Student: How does a binder grip an exposed β-sheet whose hydrophobic side chains are bordered by polar loops and acidic residues? That is the problem on this target, a nuclear transport factor 2 family protein from Alphaproteobacteria.

The target sequence is: MNNEQASVDMIKSIPPLIPDRLDEARDYFADDFRWHYVNEHLPELNKTYEGVEGLKQFFIDLANKTGGSFNVRIKDAQALGNEFVIAHALPNMTLDGQSFETDAAVIWRIVGGKISEAWDIPGVNSAIRMDEGPAISSLPK

The starting design, a two-helix minibinder of 75 residues, is: MKLEKELEKIEKEFLKQIMEFIQDKHKEYFEKGEKAKSEEEYLKVVEEYKKLLKEFIEVFLNLKEKYKKVIEKHQ

Modelled complex:
């Protein structure tokens, strides 16, 4: 429907979600916005970040964990009415000369024309390799 | 039931599905991956999780279709 395409377009119009650009994005987000990162491989980041300032802290935390190599591209996005957009994201990073790309679902909740909540859910095989230990590089710590 | 209430019910159902997927399925399969004793076992857990993610996306698509039908019924 026309409203659904507008929701998808809104999500695609957000400036890159990196710490230096979040002030440009601020008008997209509700004051009580919450970002839920769901990744048990990164337990210190596996939590809810509050507000746009929390989202800024999330990307700082992620940049520190990935040495600044983290990037993401959106493969596809679809809306459910005016309230939800689900995006198929492809986060990628390079650690110790090895590049990884995985699948993630990012679910955006839109209330009153503002983003009120999001869930960022990388695949269970999205472990960040910090060294070459066991033969299975994606195993949790 | 008014249109807005019918649509809200679908949106609340999807919110419930998000929470169930995170709390039940994602966590379960992370734990299965931690318990894997070989690369073969681990990759099997990953493939099973990919199927669960597809099923979650199908839940979204089914709710999207239901949303569309509710709107069409009230036109």
């Amino acid at each position: 429907m026309n409203n659904e395409q507008a929701s998808v377009d809104m999500i695609k119009s957000i400036p890159p979600l990196i710490p230096d650009r979040l002030d440009e994005a601020r008008d997209y987000f509700a004051d009580d916005f919450r970002w839920h990162y769901v990744n048990e491989h990164l337990p210190e980041l596996n939590k809810t970040y509050e507000g746009v300032e929390g989202l800024k802290q999330f990307f700082i935390d992620l940049a520190n964990k990935t040495g600044g190599s983290f990037n993401v591209r959106i493969k596809d996005a679809q809306a459910l009415g005016n309230e939800f957009v689900i995006a198929h994201a492809l986060p990628n990073m390079t650690l110790d000369g090895q590049s990884f790309e995985t699948d993630a679902a990012v679910i955006w909740r839109i209330v009153g024309g503002k983003i009120s909540e999001a869930w960022d859910i990388p695949g269970v095989n999205s472990a960040i390799r910090m060294d070459e230990g066991p033969a299975i590089s994606s195993l949790p710590k | 039931m008014k249109l807005e209430k019918e649509l809200e019910k679908i949106e609340k159902e999807f919110l419930k599905q998000i929470m169930e997927f995170i709390q039940d399925k994602h966590k379960e399969y992370f734990e299965k991956g931690e318990k894997a004793k070989s690369e073969e076992e681990y990759l099997k857990v990953v493939e099973e999780y990919k199927k669960l993610l597809k099923e979650f996306i199908e839940v979204f698509l089914n709710l999207k279709e239901k949303y569309k039908k509710v709107i069409e019924k009230h036109q």

Tutor: It has to shield nonpolar surface from water without leaving buried polar groups unpaired. All structures and outcomes here are computed predictions, not measurements. Each candidate makes one mutation in the best binder so far, the parent, and is compared with it.

Student: Binder Tyr67, in helix 2, rests on target Leu80 and Gly81. Is Y67L predicted to give a better binder?

Tutor: No, it is predicted to be far worse. Leucine still meets target Gly81 but loses Leu80. The broad ring probably covers this end of the strand in a way the shorter side chain cannot.

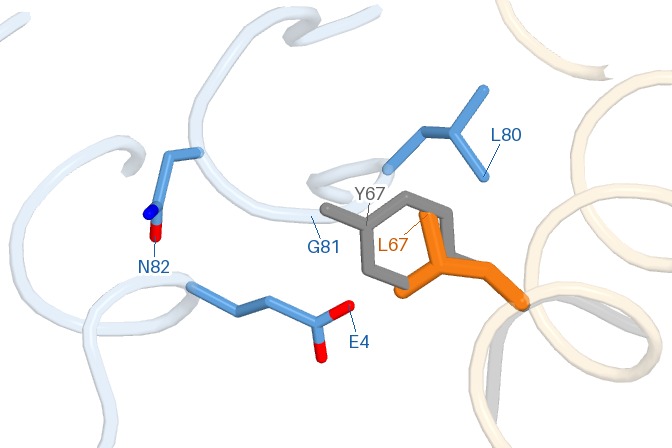
Y67L beside target Glu4, Leu80, Gly81 and Asn82, with the old side chain gray, the new one orange and target residues blue. Here and below, any dashes link polar atoms that lie close in one sampled model; the text follows the consensus of the predictions, so the two can differ.

Student: Binder Leu63 also lies against target Leu80. Could L63Q boost binding?

Tutor: No, predicted binding falls sharply. Glutamine still reaches Leu80, so the likely trouble is chemical: an amide gives up water to sit beside a hydrocarbon that offers no hydrogen bond in return.

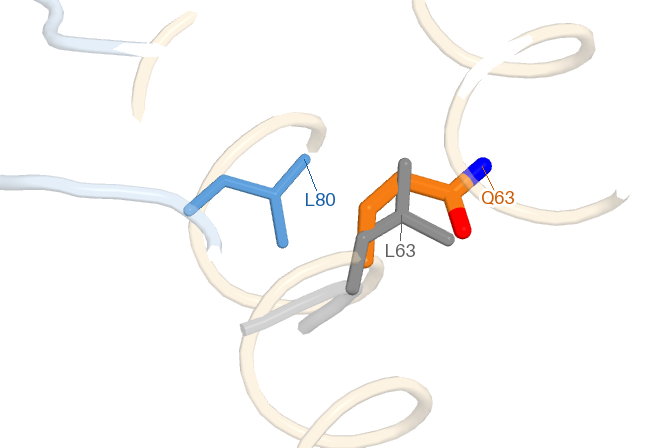
L63Q beside target Leu80.

Student: Binder Phe60 sits among target Gln78, Ala79, Leu80 and Ile86. Is F60W likely to harm binding?

Tutor: Yes, the predicted harm is large. The candidate has no reliably modelled binding position, so its contacts are unknown. The larger indole may not fit where the phenyl ring does.

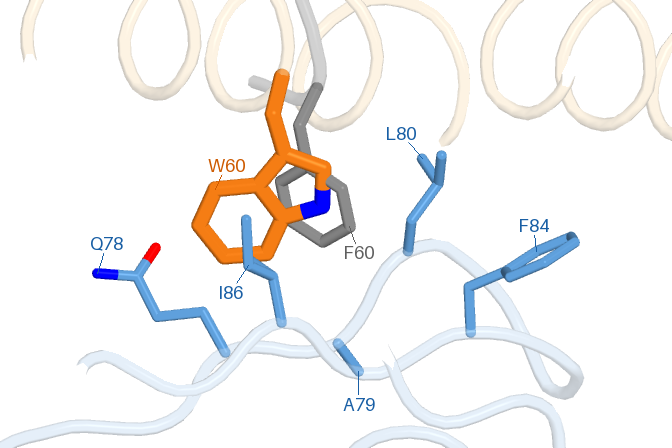
F60W with target Gln78, Ala79, Leu80, Phe84 and Ile86.

Student: Binder Glu34, in helix 1, has no consistent partner on the target. Is E34W predicted to bind better?

Tutor: No, it is predicted to be worse, although tryptophan reaches target His41, Ala127, Ile128, Asp131 and Gly133. Among other shifts, target Glu40 loses its hydrogen bond with binder His26 and its packing with binder Phe30. That disruption may cost more than the new contacts supply.

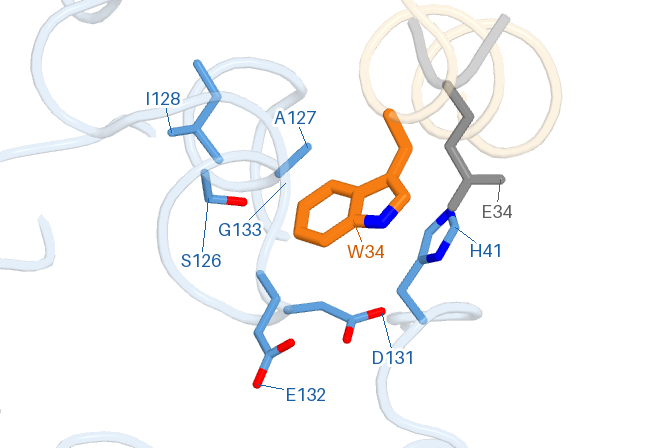
E34W near target His41, Ala127, Ile128, Asp131 and Gly133, with the old binder laid onto the new pose.

Student: Binder Phe14 contacts target Leu80, Phe84 and Ile107. Could F14L strengthen binding?

Tutor: Yes, it is predicted to, and this candidate becomes the parent. Leucine keeps only the Phe84 contact. Elsewhere, binder Leu53 meets target His88, binder Tyr42 hydrogen-bonds to the backbone of target Ala127, and binder Val46 moves from target Asn125 to Ser126, while some other contacts lapse. Perhaps the smaller side chain lets the helices settle differently across the sheet.

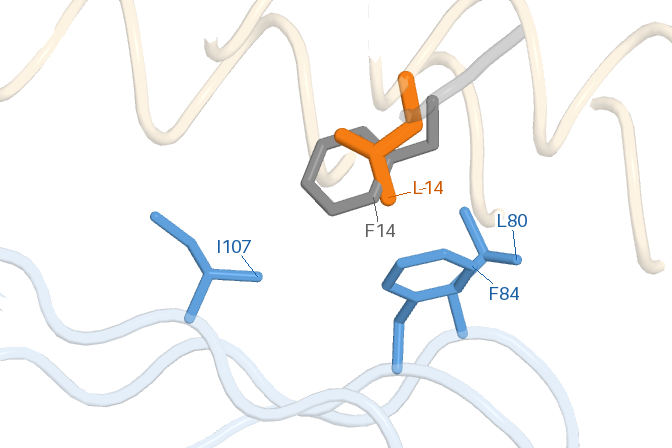
F14L with target Leu80, Phe84 and Ile107.

Student: Binder Leu43 only grazes target Ile128. Is L43Y likely to be harmful?

Tutor: No, it is predicted to be neutral, so the parent stays. Tyrosine merely brushes target Pro134. Neither side chain seems to bury enough surface to matter.

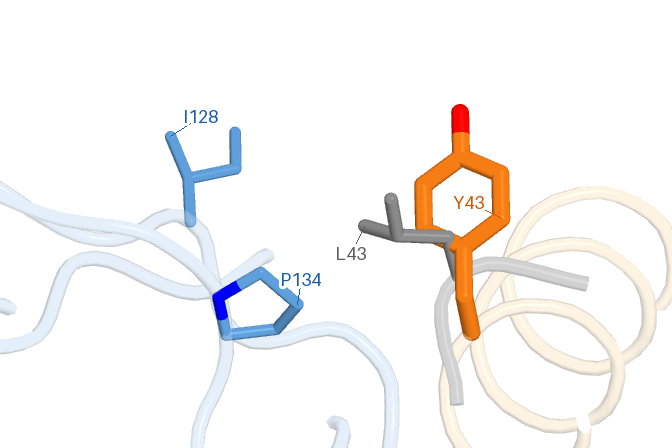
L43Y near target Ile128 and Pro134.

Student: Binder Leu15 nestles against target Phe84 and Trp119. Is the L15F candidate predicted to be the better binder?

Tutor: No, it is predicted to be much worse, and its placement on the target becomes uncertain. Aromatic neighbours do not guarantee room for another ring, and this spot may need leucine's shape as well as its hydrophobicity.

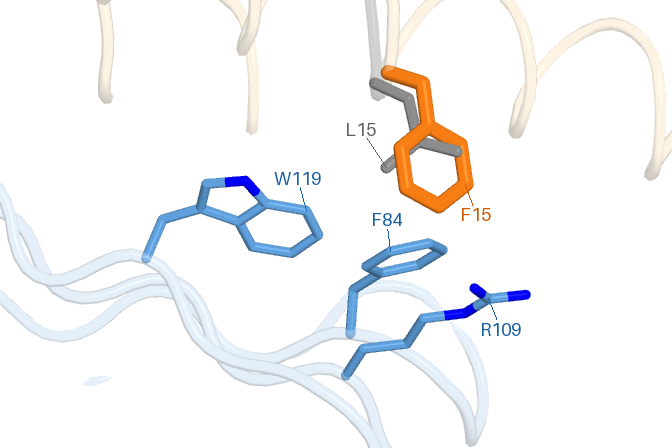
L15F with target Phe84, Arg109 and Trp119.

Student: Binder Phe56 covers target Ile86, Ala105 and Ile107. Could F56Y improve the grip?

Tutor: No, binding is expected to drop steeply. Tyrosine keeps both isoleucines but loses Ala105, and the binder also loses its Tyr42 hydrogen bond and its Leu53 contact with target His88. The added hydroxyl is plausibly costly to bury on such a nonpolar patch.

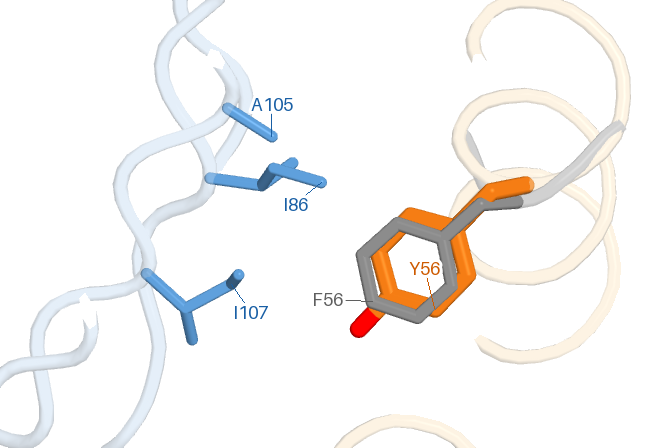
F56Y against target Ile86, Ala105 and Ile107.

Student: Binder Lys64 forms a salt bridge with target Glu4, hydrogen-bonds to the backbone of target Ala79 and leans on the adjacent Leu80. Is K64R likely to hurt?

Tutor: Yes, the prediction is far worse. Yet arginine keeps all those interactions and adds a hydrogen bond to target Gln78, so the local contacts do not explain it. Distant contacts rearrange, with binder Leu53 leaving target His88, which may mean that fitting the bulkier group shifts the helix.

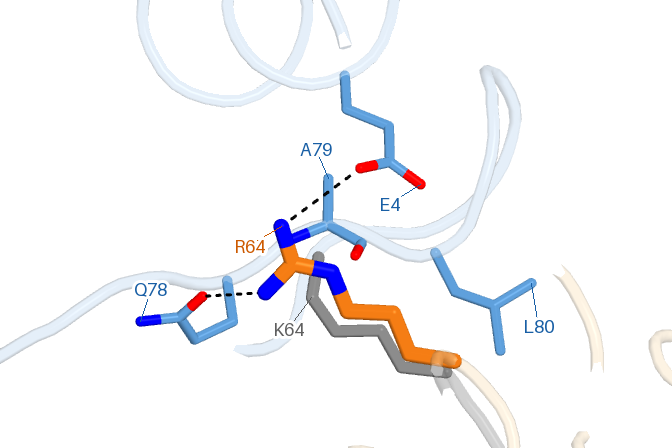
K64R with target Glu4, Gln78, Ala79 and Leu80.

Student: Binder Lys27 makes only glancing contact with target Glu40. Is K27Y predicted to bind better?

Tutor: No, it is predicted to be comparable and is not kept. Tyrosine hardly engages Glu40 either. Some contacts change elsewhere, but this position seems peripheral.

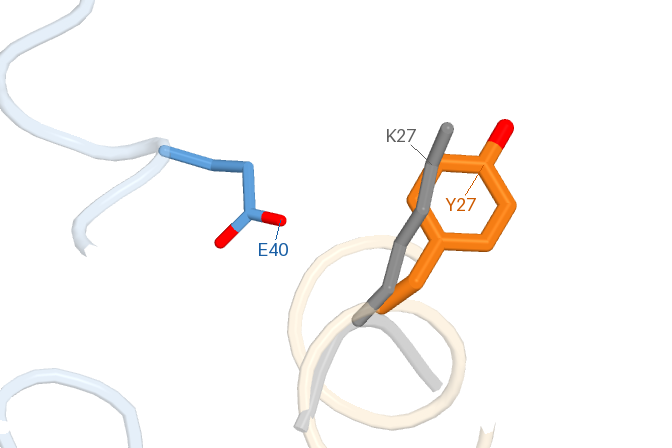
K27Y beside target Glu40.

Student: Binder Val46, in helix 2, touches target Ser126 and Ile128. Could V46P boost binding?

Tutor: Yes, predicted binding improves, and the parent is now F14L+V46P. Proline rests on target Asn125 and binder Tyr49 gains contact with target Pro122, while the binder's Tyr42 hydrogen bond disappears. Proline usually strains a helix because it lacks a backbone NH, but here a small bend might bring the helix into a better fit.

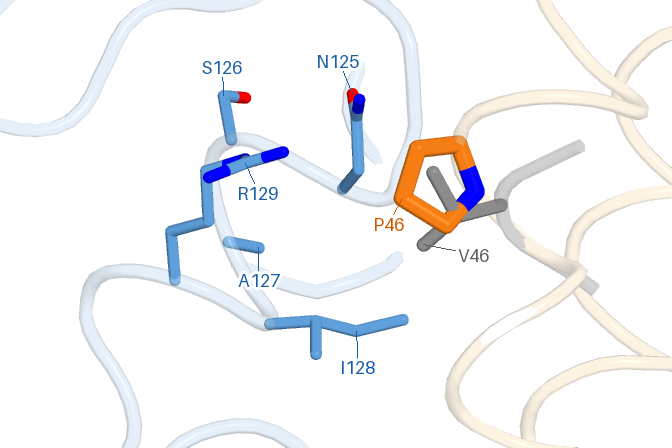
V46P alongside target Asn125 through Arg129.

Student: In this parent, binder Lys64 still engages target Glu4, Ala79 and Leu80. Is K64F likely to be harmful?

Tutor: Yes, a large loss is predicted, with no dependable bound arrangement. Phenylalanine can supply neither the salt bridge nor the hydrogen bond. Together with K64R, this suggests that both lysine's charge and its slender shape matter.

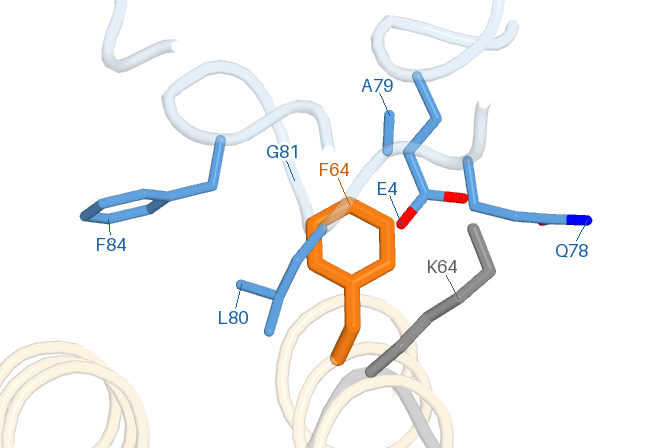
K64F laid onto the parent's pose, near target Glu4, Gln78, Ala79 and Leu80.

Student: Binder Phe21 presses on target Ile121. Is F21L predicted to be an improvement?

Tutor: No, it is predicted to be far worse. Leucine makes no lasting target contact, binder Ile18 leaves target Trp119, and binder His26 loses its hydrogen bonds to target Glu40 and the Pro122 backbone. The ring's reach may keep this stretch of helix seated.

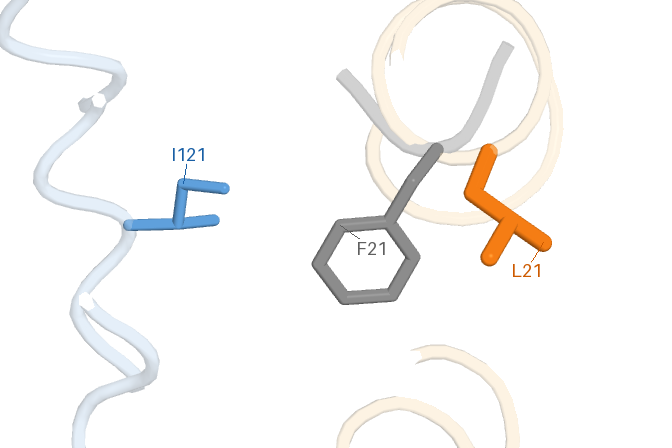
F21L beside target Ile121.

Student: Binder Phe60 now touches target Gln78, Ala79, Leu80, Phe84, Val85 and Ile86. Could F60D tighten binding?

Tutor: No, predicted binding is greatly reduced, and the complex cannot be modelled with confidence. Aspartate would leave a largely hydrophobic site underfilled and put a charge into it. With tryptophan also disfavored, the site appears selective for both size and chemistry.

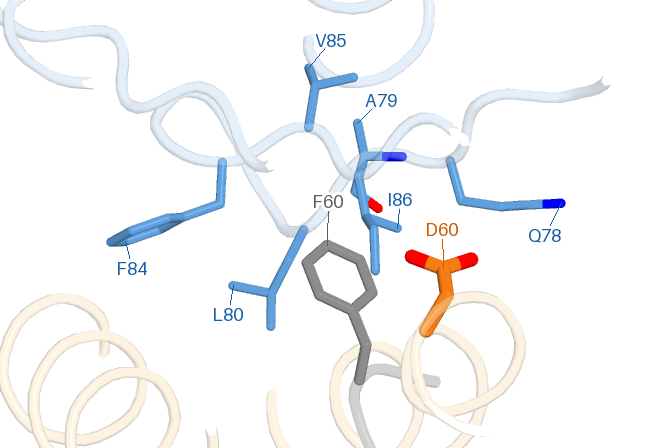
F60D laid onto the parent's pose, among target Gln78, Ala79, Leu80, Phe84, Val85 and Ile86.

Student: Binder Tyr29 lies over target Gly123 and Val124 and hydrogen-bonds to the latter's backbone. Is Y29E likely to harm binding?

Tutor: Yes, it is predicted to be harmful. Glutamate finds no stable partner on the target. It probably prefers water and cannot replace the ring's cover or the hydroxyl's reach.

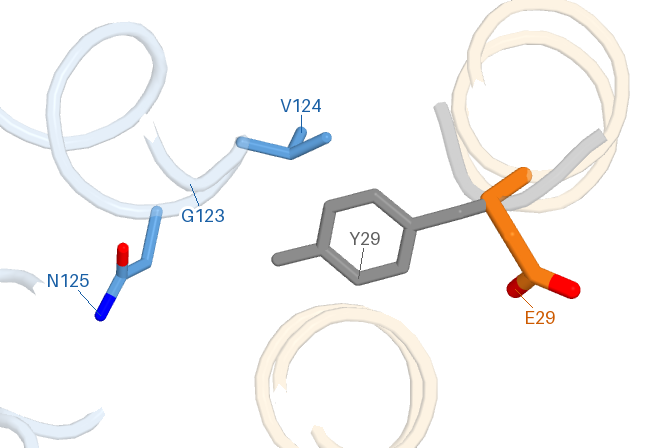
Y29E near target Gly123, Val124 and Asn125.

Student: Back at binder Phe21, which rests on target Ile121, is F21M predicted to bind better?

Tutor: No, it is predicted to be worse, though by less than F21L. Methionine keeps the Ile121 contact, but binder Tyr29 loses its hold on target Gly123 and Val124. A flexible chain may provide the reach without the ring's support for its neighbours.

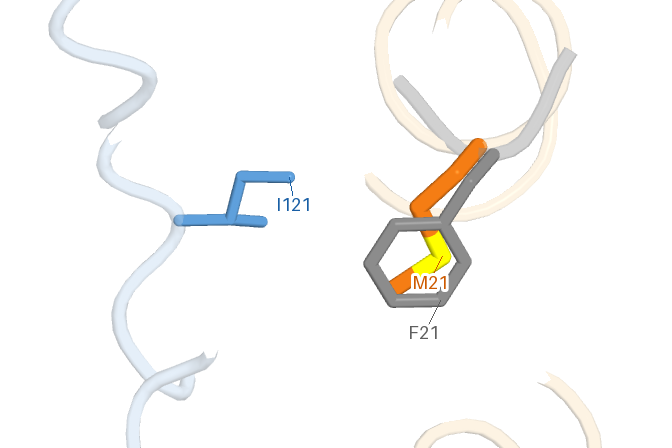
F21M beside target Ile121.

Student: Binder Leu15 still sits against target Phe84 and Trp119. Could L15D boost binding?

Tutor: No, it is expected to weaken it. Aspartate only skims target Phe84 and Arg109, forming no salt bridge, and the Trp119 contact is gone. Lost hydrophobic packing is the likely cost, so with L15F this points to a medium-sized nonpolar residue here.

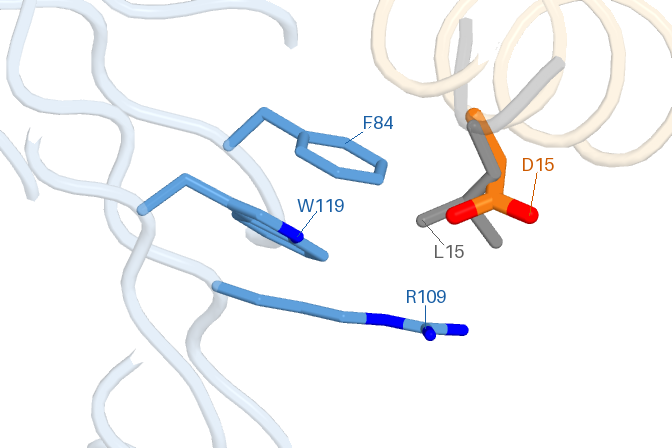
L15D with target Phe84, Arg109 and Trp119.

Student: Which design comes out best overall?

Tutor: F14L+V46P, which is predicted to bind far better than the start and has a confidently modelled interface.

Its sequence is: MKLEKELEKIEKELLKQIMEFIQDKHKEYFEKGEKAKSEEEYLKVPEEYKKLLKEFIEVFLNLKEKYKKVIEKHQ

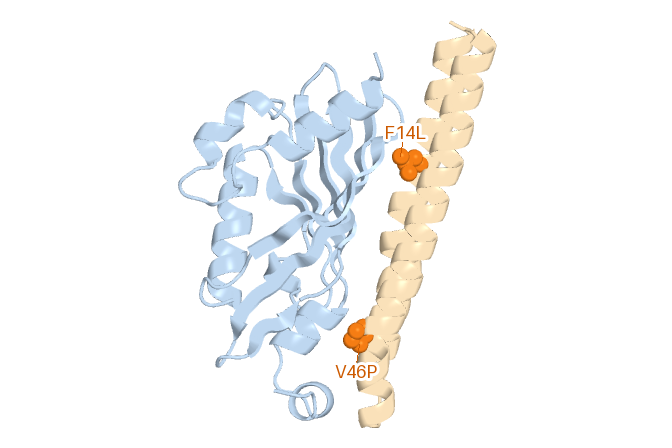
The whole final complex, with the target pale blue, the binder pale orange and the side chains from F14L+V46P as orange spheres.

Student: What does this target want from a binder?

Tutor: The predictions favor closely fitted nonpolar side chains across the sheet. On helix 2, that means Phe56 over target Ile86 and Ile107, Phe60 among target Leu80, Phe84 and Ile86, and hydrophobic Leu63 and aromatic Tyr67 toward target Leu80. On helix 1, it means aliphatic Leu15 against target Phe84 and Trp119, and the Phe21 ring on target Ile121. Binder Ile18 and Ile22 extend that face, though no mutation tests them. Leucine is favored over phenylalanine at binder position 14, and proline over valine at 46, perhaps for how they seat the helices.

At the rim, the predictions favor well-placed polar groups: binder Lys64 for target Glu4 and the Ala79 backbone, and binder Tyr29 for the backbone of target Val124. The modelled hydrogen bonds of binder His26 also look worth preserving. The predictions argue against adding charge or polarity to the hydrophobic face, enlarging binder Leu15 or Phe60, removing the rings at 21, 29 or 67, and replacing Lys64, even with arginine. Extra contacts alone do not predict a better binder.